# Tuning a nanobody against a MerR-like DNA binding protein

The target is a MerR-like DNA binding protein from Chitinophagaceae.

Target sequence: MPAELITVSEYCIHYHTDRAFIDALEQNGLITLTLVEEERFIPYDQLEELEWYSRLHRDLELNLEGIDVVRNLLQKIKSMQDHIRELEARLTQLRY

Starting nanobody, numbered sequentially along the chain: EVQLVESGGGLVQAGGSLRLSCVASGISFGPFFMAWYRQPPGNERDWVATILGDATKYADSVKGRFTVSRDNAKNTLYLQMNSLEPEDTATYYCWDWLNPIWGQGTLVTVSS

The two are predicted to dock like this:
Amino acid sequence: MPAELITVSEYCIHYHTDRAFIDALEQNGLITLTLVEEERFIPYDQLEELEWYSRLHRDLELNLEGIDVVRNLLQKIKSMQDHIRELEARLTQLRY
Amino acid sequence: EVQLVESGGGLVQAGGSLRLSCVASGISFGPFFMAWYRQPPGNERDWVATILGDATKYADSVKGRFTVSRDNAKNTLYLQMNSLEPEDTATYYCWDWLNPIWGQGTLVTVSS
Repeated sequence: MPAELITVSEYCIHYHTDRAFIDALEQNGLITLTLVEEERFIPYDQLEELEWYSRLHRDLELNLEGIDVVRNLLQKIKSMQDHIRELEARLTQLRY
Repeated sequence: EVQLVESGGGLVQAGGSLRLSCVASGISFGPFFMAWYRQPPGNERDWVATILGDATKYADSVKGRFTVSRDNAKNTLYLQMNSLEPEDTATYYCWDWLNPIWGQGTLVTVSS
């Protein structure tokens, strides 16, 4: 159970974010909200990810489908970069 | 892990130019999907420009005046700022979309 939470309403005011966007992220499983006393809260450990989605939406004008595509492609790019770093390390060892 | 260090800010007169640099450490294959943001005094951090590979996108307020570029061998993202206006005064930050982190910022002051 997260010890620190922020209401969806408070987050939207502070970060100038549309509540409908937050609702869409939850409906599509991109974030998970915590329900306390019929109020929806955003756990603090999800705030970084939510900021990332919000910047993609607001600053790059991506809709939810675009955000999901970008997320998946970036995860694949990270995996490929990690694999290449591993291969480069093996090549350095072989030269000794 | 990933660290971003901005530099190149300073005091410049309106109409002048500056080139900002953002050196990224801990990344592979250079700056791939990164952005410049700026925070005017007493205001929120505003998006300025994004680079994705060789593709670029700019905020309307800077189109035609600012150019973002990268040097992958040096792990460095650049922002060339021309025809500077007093409203361009801000602390400029780089941002990594792949590893969502901020640099410490570099201050640009444009005097009229």

All structures here are computed, so read every effect on binding as a prediction, not a measurement.

## The CDR3 and CDR1 loops

The first variant is W97F, in the binder's CDR3. W97 lies against the target's W52, R55, L56 and L60 and makes a backbone hydrogen bond to W52. Carrying W97F, the nanobody is predicted to bind like the starting design, which remains the reference.

Phenylalanine keeps all of these contacts except L60, and the binder's Y37 gains a hydrogen bond to target R55. A smaller aromatic ring seems to cover enough of this helical patch.

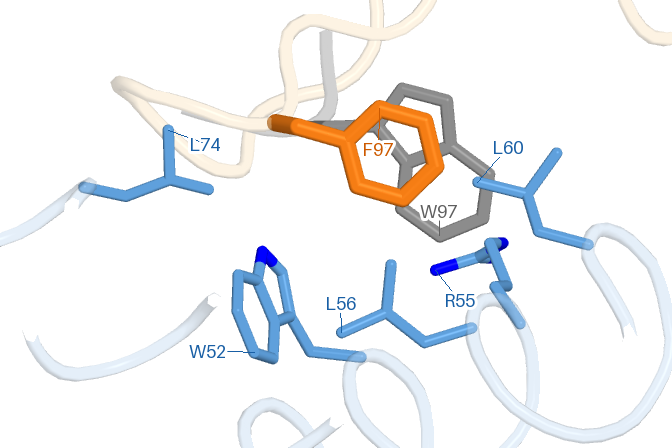
W97F beside target W52, R55, L56, L60 and L74, with the old side chain in gray, the new one in orange and target residues in blue. These views use one predicted model apiece and draw its polar contacts as dashes; some don't hold up in repeat predictions, and the text doesn't count them.

G30H adds a side chain in CDR1, where the glycine has no steady contact with the target. What it produces is tighter predicted binding, and this variant becomes the reference.

H30 makes no lasting contact either, but the binder's F32 now rests on target L74. Glycine allows more backbone conformations than other residues, so replacing it may favor a loop shape that presents F32 to the target.

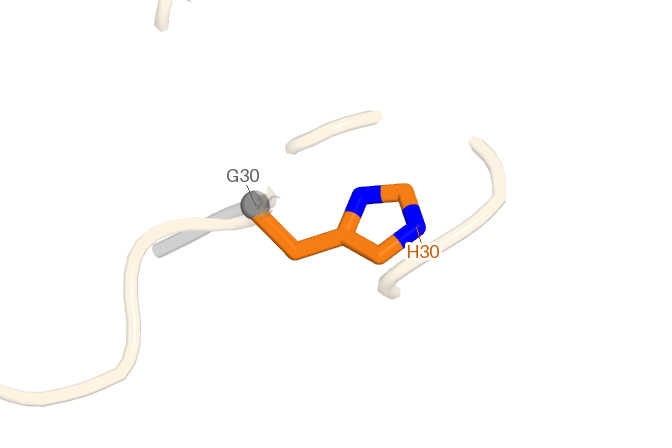
G30H in CDR1, with no target residue near enough to be drawn.

S28L changes a CDR1 serine that, in the new reference, sits against target R85. The prediction: a worse binder, so serine stays.

Leucine reaches target I84 as well as R85, and other contacts appear, including a salt bridge from binder K57 to target E61. However, binder F29 leaves target Q81 and I84, and binder F32 leaves L74. The leucine probably displaces aromatic neighbors that are worth more than what it adds.

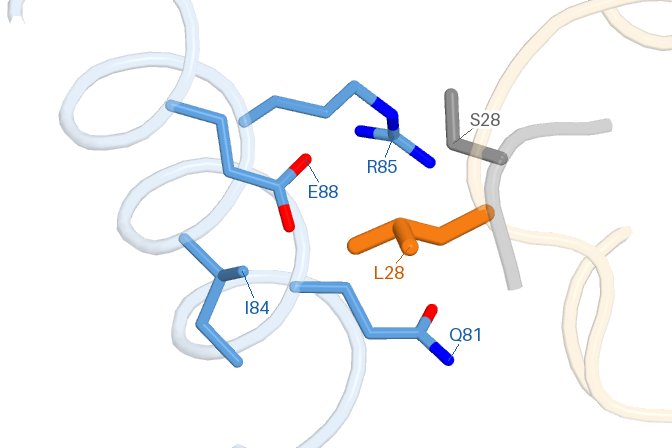
S28L with target Q81, I84, R85 and E88.

W97D puts a short, acidic side chain in place of the ring that covers target W52, R55, L56 and L60. With this mutation, the modeled complex appears far less stable than the reference.

The nanobody cannot be placed reliably on the target, so there are no new contacts to interpret. A likely explanation is that aspartate removes a broad nonpolar surface and brings a charge next to the target's leucines, where shedding water would be costly.

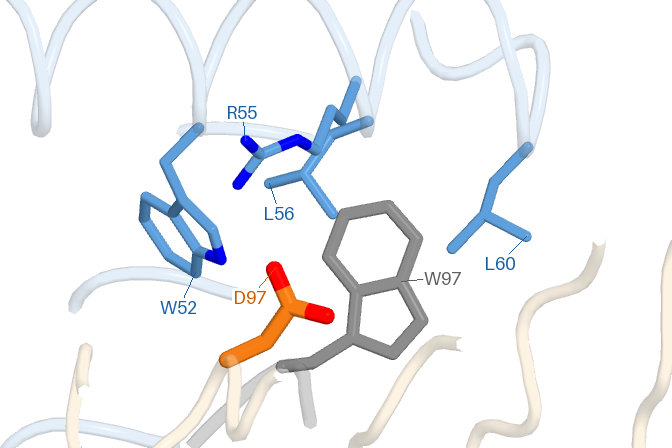
W97D with target W52, R55, L56 and L60.

F32Y adds a hydroxyl to the CDR1 ring that leans on target L74 and I77. Swapping it in is expected to leave the nanobody a weaker binder.

Y32 has no stable contact with the target. Binder W47 also loses target L60, and binder L98 shifts from target K78 to I77. New polar contacts from the binder's S28 and K57 apparently fail to compensate. The hydroxyl may be hard to accommodate against aliphatic side chains, which offer it no hydrogen-bond partner.

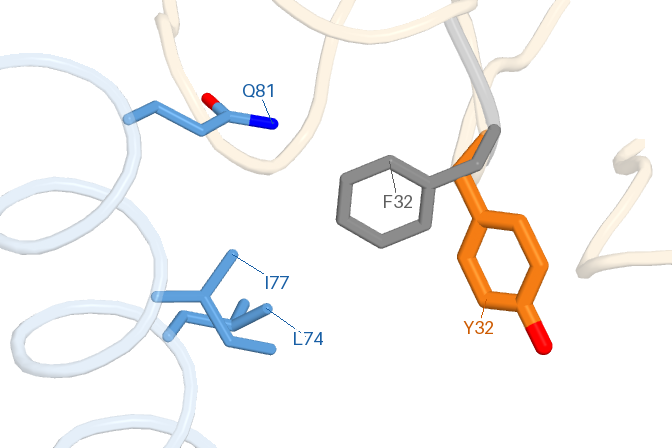
F32Y with target L74, I77 and Q81.

## The target surfaces around W52 and L74

P100R replaces a CDR3 proline that touches target W52. The mutation is a predicted gain for binding, and the reference now carries G30H/P100R.

Arginine keeps the W52 contact and forms a salt bridge with target E49, while the binder's W95 also comes against W52. Arginine plausibly suits this spot because its long side chain can lie along the aromatic ring and still deliver a positive charge to the nearby glutamate.

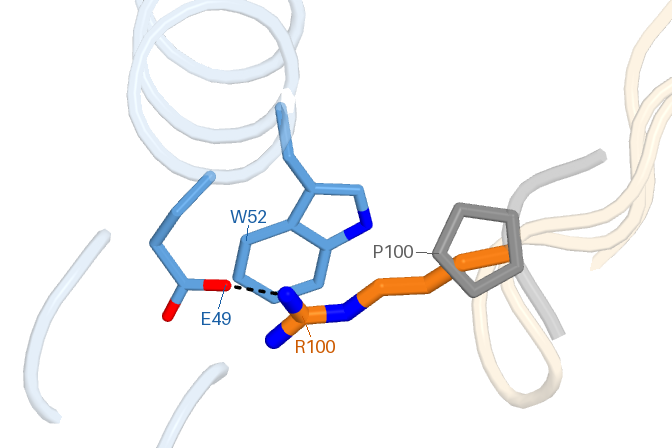
P100R with target E49 and W52.

L98Y enlarges a CDR3 residue whose steady partner in this reference is target L74. With tyrosine there, the nanobody is computed to bind about as well as the reference, and leucine is retained.

Y98 spreads across target L74, I77, K78 and Q81 and hydrogen-bonds to Q81, but binder N99 loses its hydrogen bond to K78. The gains and the loss may cancel. A wider footprint does not necessarily improve a design.

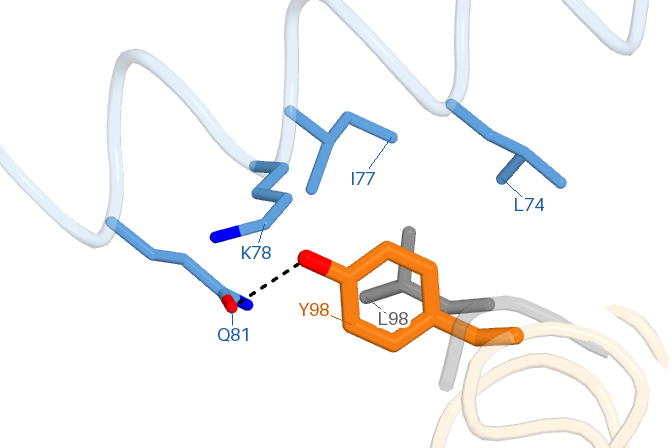
L98Y with target L74, I77, K78 and Q81.

F33L removes the CDR1 ring that spans target L60 and L74. The result is much weaker predicted binding.

Leucine only grazes L74. The binder's W47 loses target L60 and its F29 loses I84, although its K57 picks up E61. Hydrophobic character alone seems insufficient here: the reach and flat shape of phenylalanine probably fill the space between the target leucines and help seat the surrounding residues.

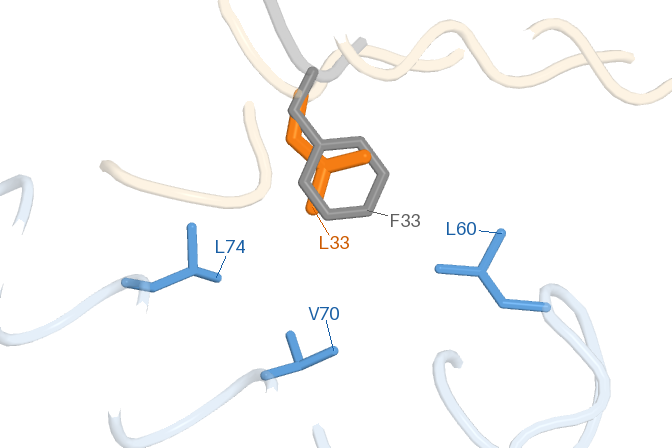
F33L with target L60, V70 and L74.

W97Y tries a phenol ring where tryptophan contacts target W52, R55, L56 and L60. The computed outcome: essentially no change in binding, and the reference keeps W97.

Tyrosine holds on to the backbone hydrogen bond to W52 and to both leucines, while giving up the packing against W52 and R55. Taken with phenylalanine and aspartate, this suggests that an aromatic ring matters here more than its exact identity.

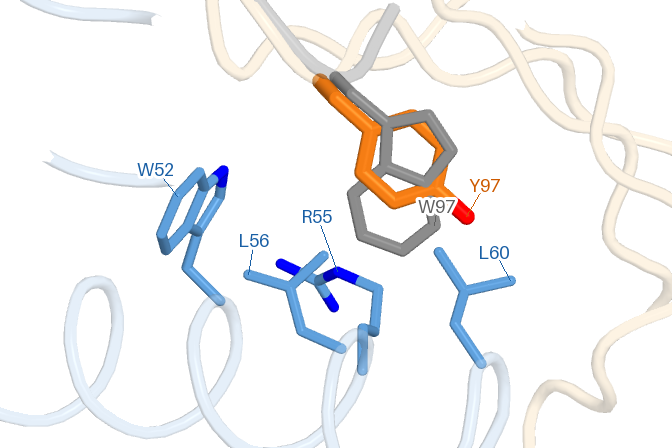
W97Y with target W52, R55, L56 and L60.

L98A trims the side chain that touches target L74 down to a methyl group. Carrying L98A, the modeled complex appears less stable than the reference.

Alanine just brushes target L74, I77 and K78, and binder F32 comes away from L74. There are gains elsewhere, with binder S28 reaching target I84 and E88 and binder N99 hydrogen-bonding to Q81. The likely cost is an underfilled space around L74, which those additions do not repair.

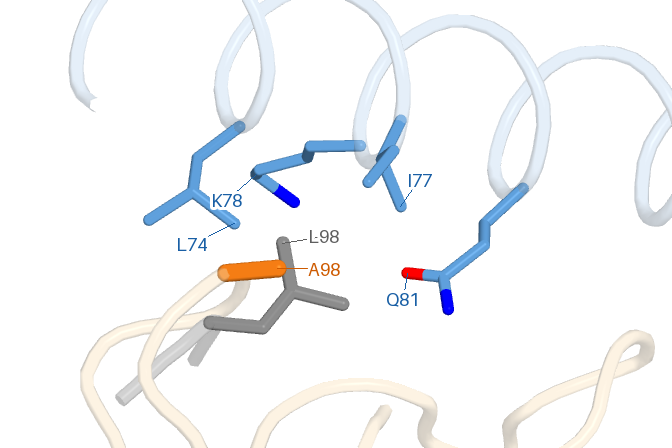
L98A with target L74, I77, K78 and Q81.

W97F is now tried on the G30H/P100R background, where tryptophan still covers target W52, R55, L56 and L60. The swap is predicted to leave an equally good binder, and it is not carried forward.

F97 retains the backbone hydrogen bond and lies against R55 and L56, but no longer against W52 or L60. The binder's F33 gains contact with target L56, perhaps taking up some of the room left by the smaller ring.

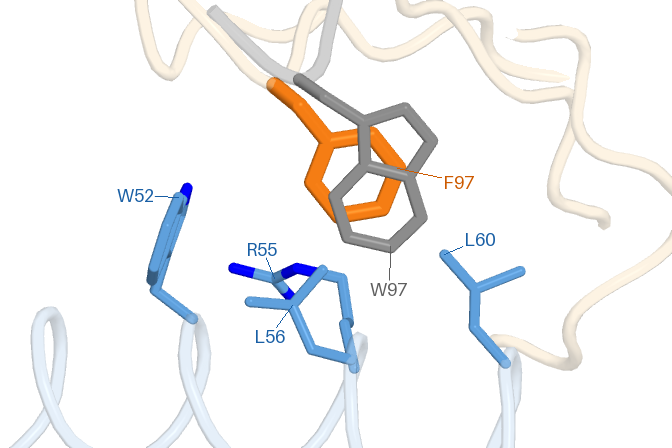
W97F with target W52, R55, L56 and L60.

L98I moves the branch point of the side chain next to target L74 without changing its size. In the prediction it is binding-neutral, so the reference stands.

Isoleucine meets target I77 and K78 instead of L74. Binder F32 loses L74 and I77 and binder W47 loses L60, while the binder's G26 and S28 gain hydrogen bonds to target R85 and E88, respectively. This looks like a rearrangement whose effects roughly balance.

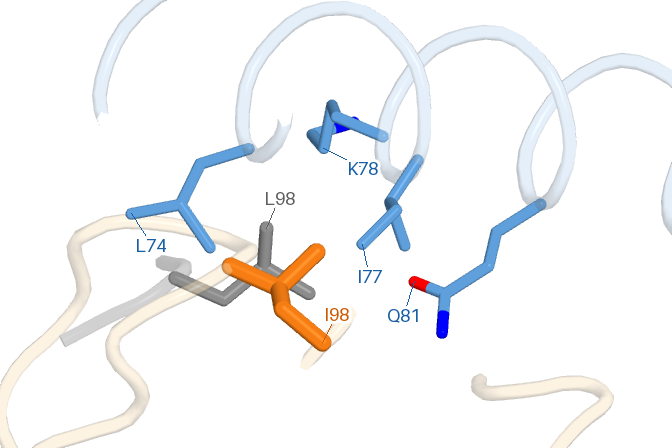
L98I with target L74, I77, K78 and Q81.

## CDR3 beside the target's E49

R100G strips away the side chain that pairs with target E49 and lies on W52. Carrying it, the nanobody is predicted to bind worse than the reference.

Glycine keeps no steady contact with the target, and nothing is gained elsewhere. Losing the salt bridge and the packing is the simplest explanation, though extra flexibility in CDR3 could contribute.

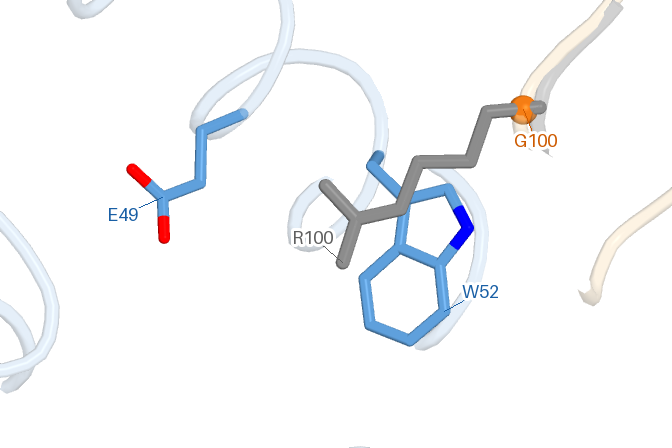
R100G with target E49 and W52.

R100K offers a different positive side chain to the arginine's partners, target E49 and W52. What it produces in the model is essentially unaltered binding, and arginine stays.

Lysine lies against W52 but shows no salt bridge to E49. That refines the reading of P100R: the specific ion pair seems dispensable, and a positive charge near this acidic part of the target may be enough.

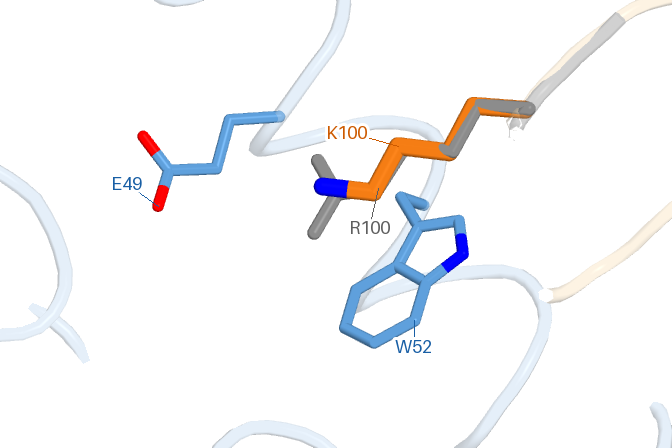
R100K with target E49 and W52.

R100L puts a branched, uncharged side chain where arginine meets target E49 and W52. The prediction: a far worse binder.

Leucine still touches W52, as lysine and the original proline do, so that contact alone does not separate the variants. Arginine and lysine both fare better than proline, glycine and leucine, which points to charge. The contacts do not explain why leucine costs more than glycine, though a nonpolar group crowding E49 is one possibility.

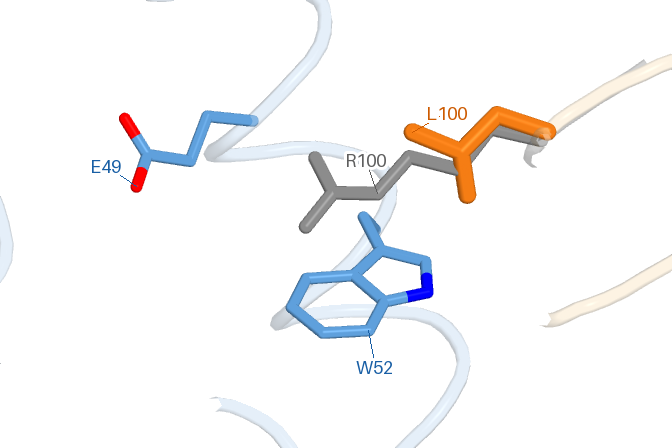
R100L with target E49 and W52.

## The target's Q81 and the leucine patch

L98Q places a polar amide where leucine touches target L74. Carrying L98Q, the modeled complex appears more stable than the reference, so the reference becomes G30H/L98Q/P100R.

Glutamine keeps the L74 contact and hydrogen-bonds to target Q81. Binder F29 gains target R85, while binder N99 loses its hydrogen bond to K78. The position seems to straddle nonpolar and polar surface, which would suit glutamine's methylene stem and amide tip. Tyrosine also bonds to Q81 without a predicted benefit, so the slimmer, more flexible side chain or the added F29 contact may matter too.

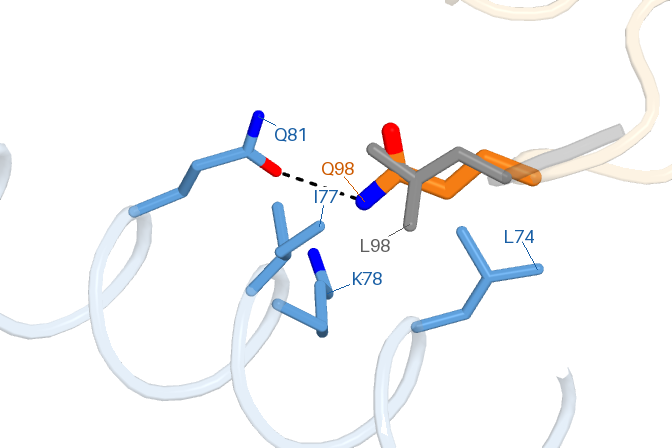
L98Q with target L74, I77, K78 and Q81.

W97F is tested with Q98 as its neighbor, again replacing a ring that contacts target W52, R55, L56 and L60. Swapping it in is expected to leave the nanobody about as good a binder, and tryptophan remains.

Phenylalanine keeps the backbone hydrogen bond and all the packing except L60, and binder F33 again reaches target L56. The same outcome on different backgrounds suggests that this tolerance belongs to the site itself.

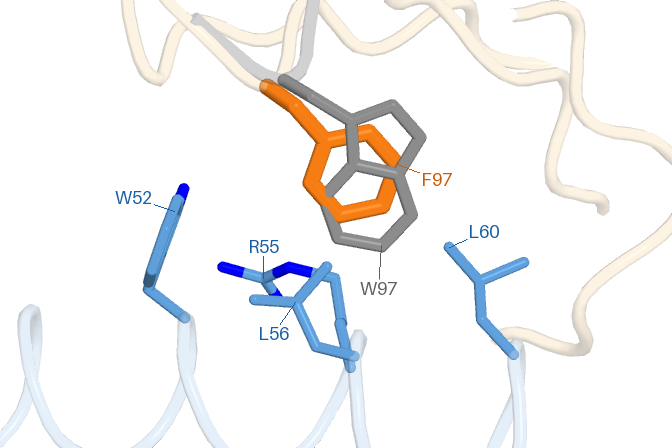
W97F with target W52, R55, L56 and L60.

F33L is also tried alongside Q98, with the phenylalanine still bridging target L60 and L74. It is a large predicted loss for binding and is not kept.

Leucine makes only glancing contact with target L60, V70 and L74. The binder's S28 and F29 both lose target R85, and its F32 loses L74. As before, the losses extend beyond the mutated residue, which supports the idea that F33 anchors its neighbors.

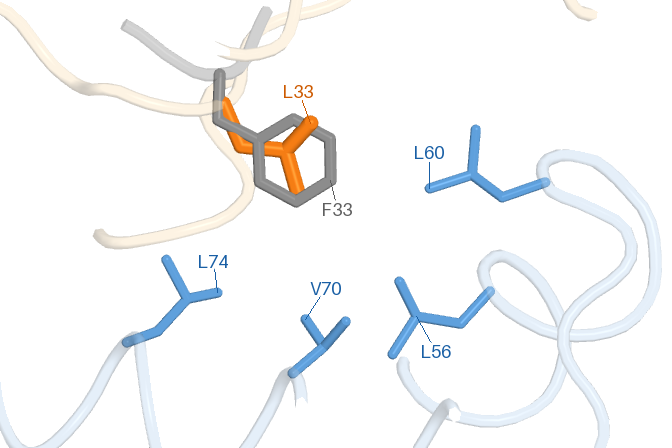
F33L with target L56, L60, V70 and L74.

## The interface as a whole

The best design carries G30H/L98Q/P100R. It is predicted to bind far better than the starting nanobody, with moderate confidence in the modeled interface.

Final sequence: EVQLVESGGGLVQAGGSLRLSCVASGISFHPFFMAWYRQPPGNERDWVATILGDATKYADSVKGRFTVSRDNAKNTLYLQMNSLEPEDTATYYCWDWQNRIWGQGTLVTVSS

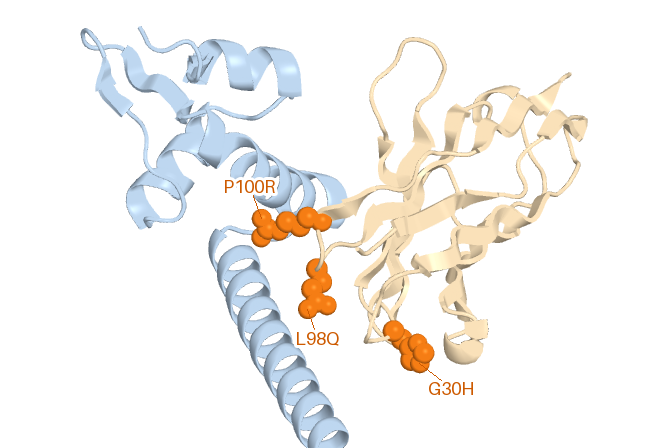
The whole final complex, with the target in pale blue, the binder in pale orange and the side chains changed by G30H/L98Q/P100R as orange spheres.

The predictions favor an aromatic core over the target's W52, L56, L60, L74 and I77. On the binder, that means phenylalanine at 33 and 32, and tryptophan, phenylalanine or tyrosine at 97. The binder's Y37, W47, W95 and W102 also contact the target between W52 and L60, but their importance is untested.

Around that core, the predictions favor arginine or lysine at binder position 100, near target E49 and W52, and glutamine at 98, between target L74 and Q81. Histidine is preferred to glycine at binder position 30, probably through its effect on the shape of CDR1.

The binder changes they disfavor most are aspartate at 97 and leucine at 33 or 100. They also argue against cutting 98 down to alanine or 100 to glycine, adding a hydroxyl at 32, and placing leucine at 28, where new contacts come at the expense of the CDR1 aromatic rings.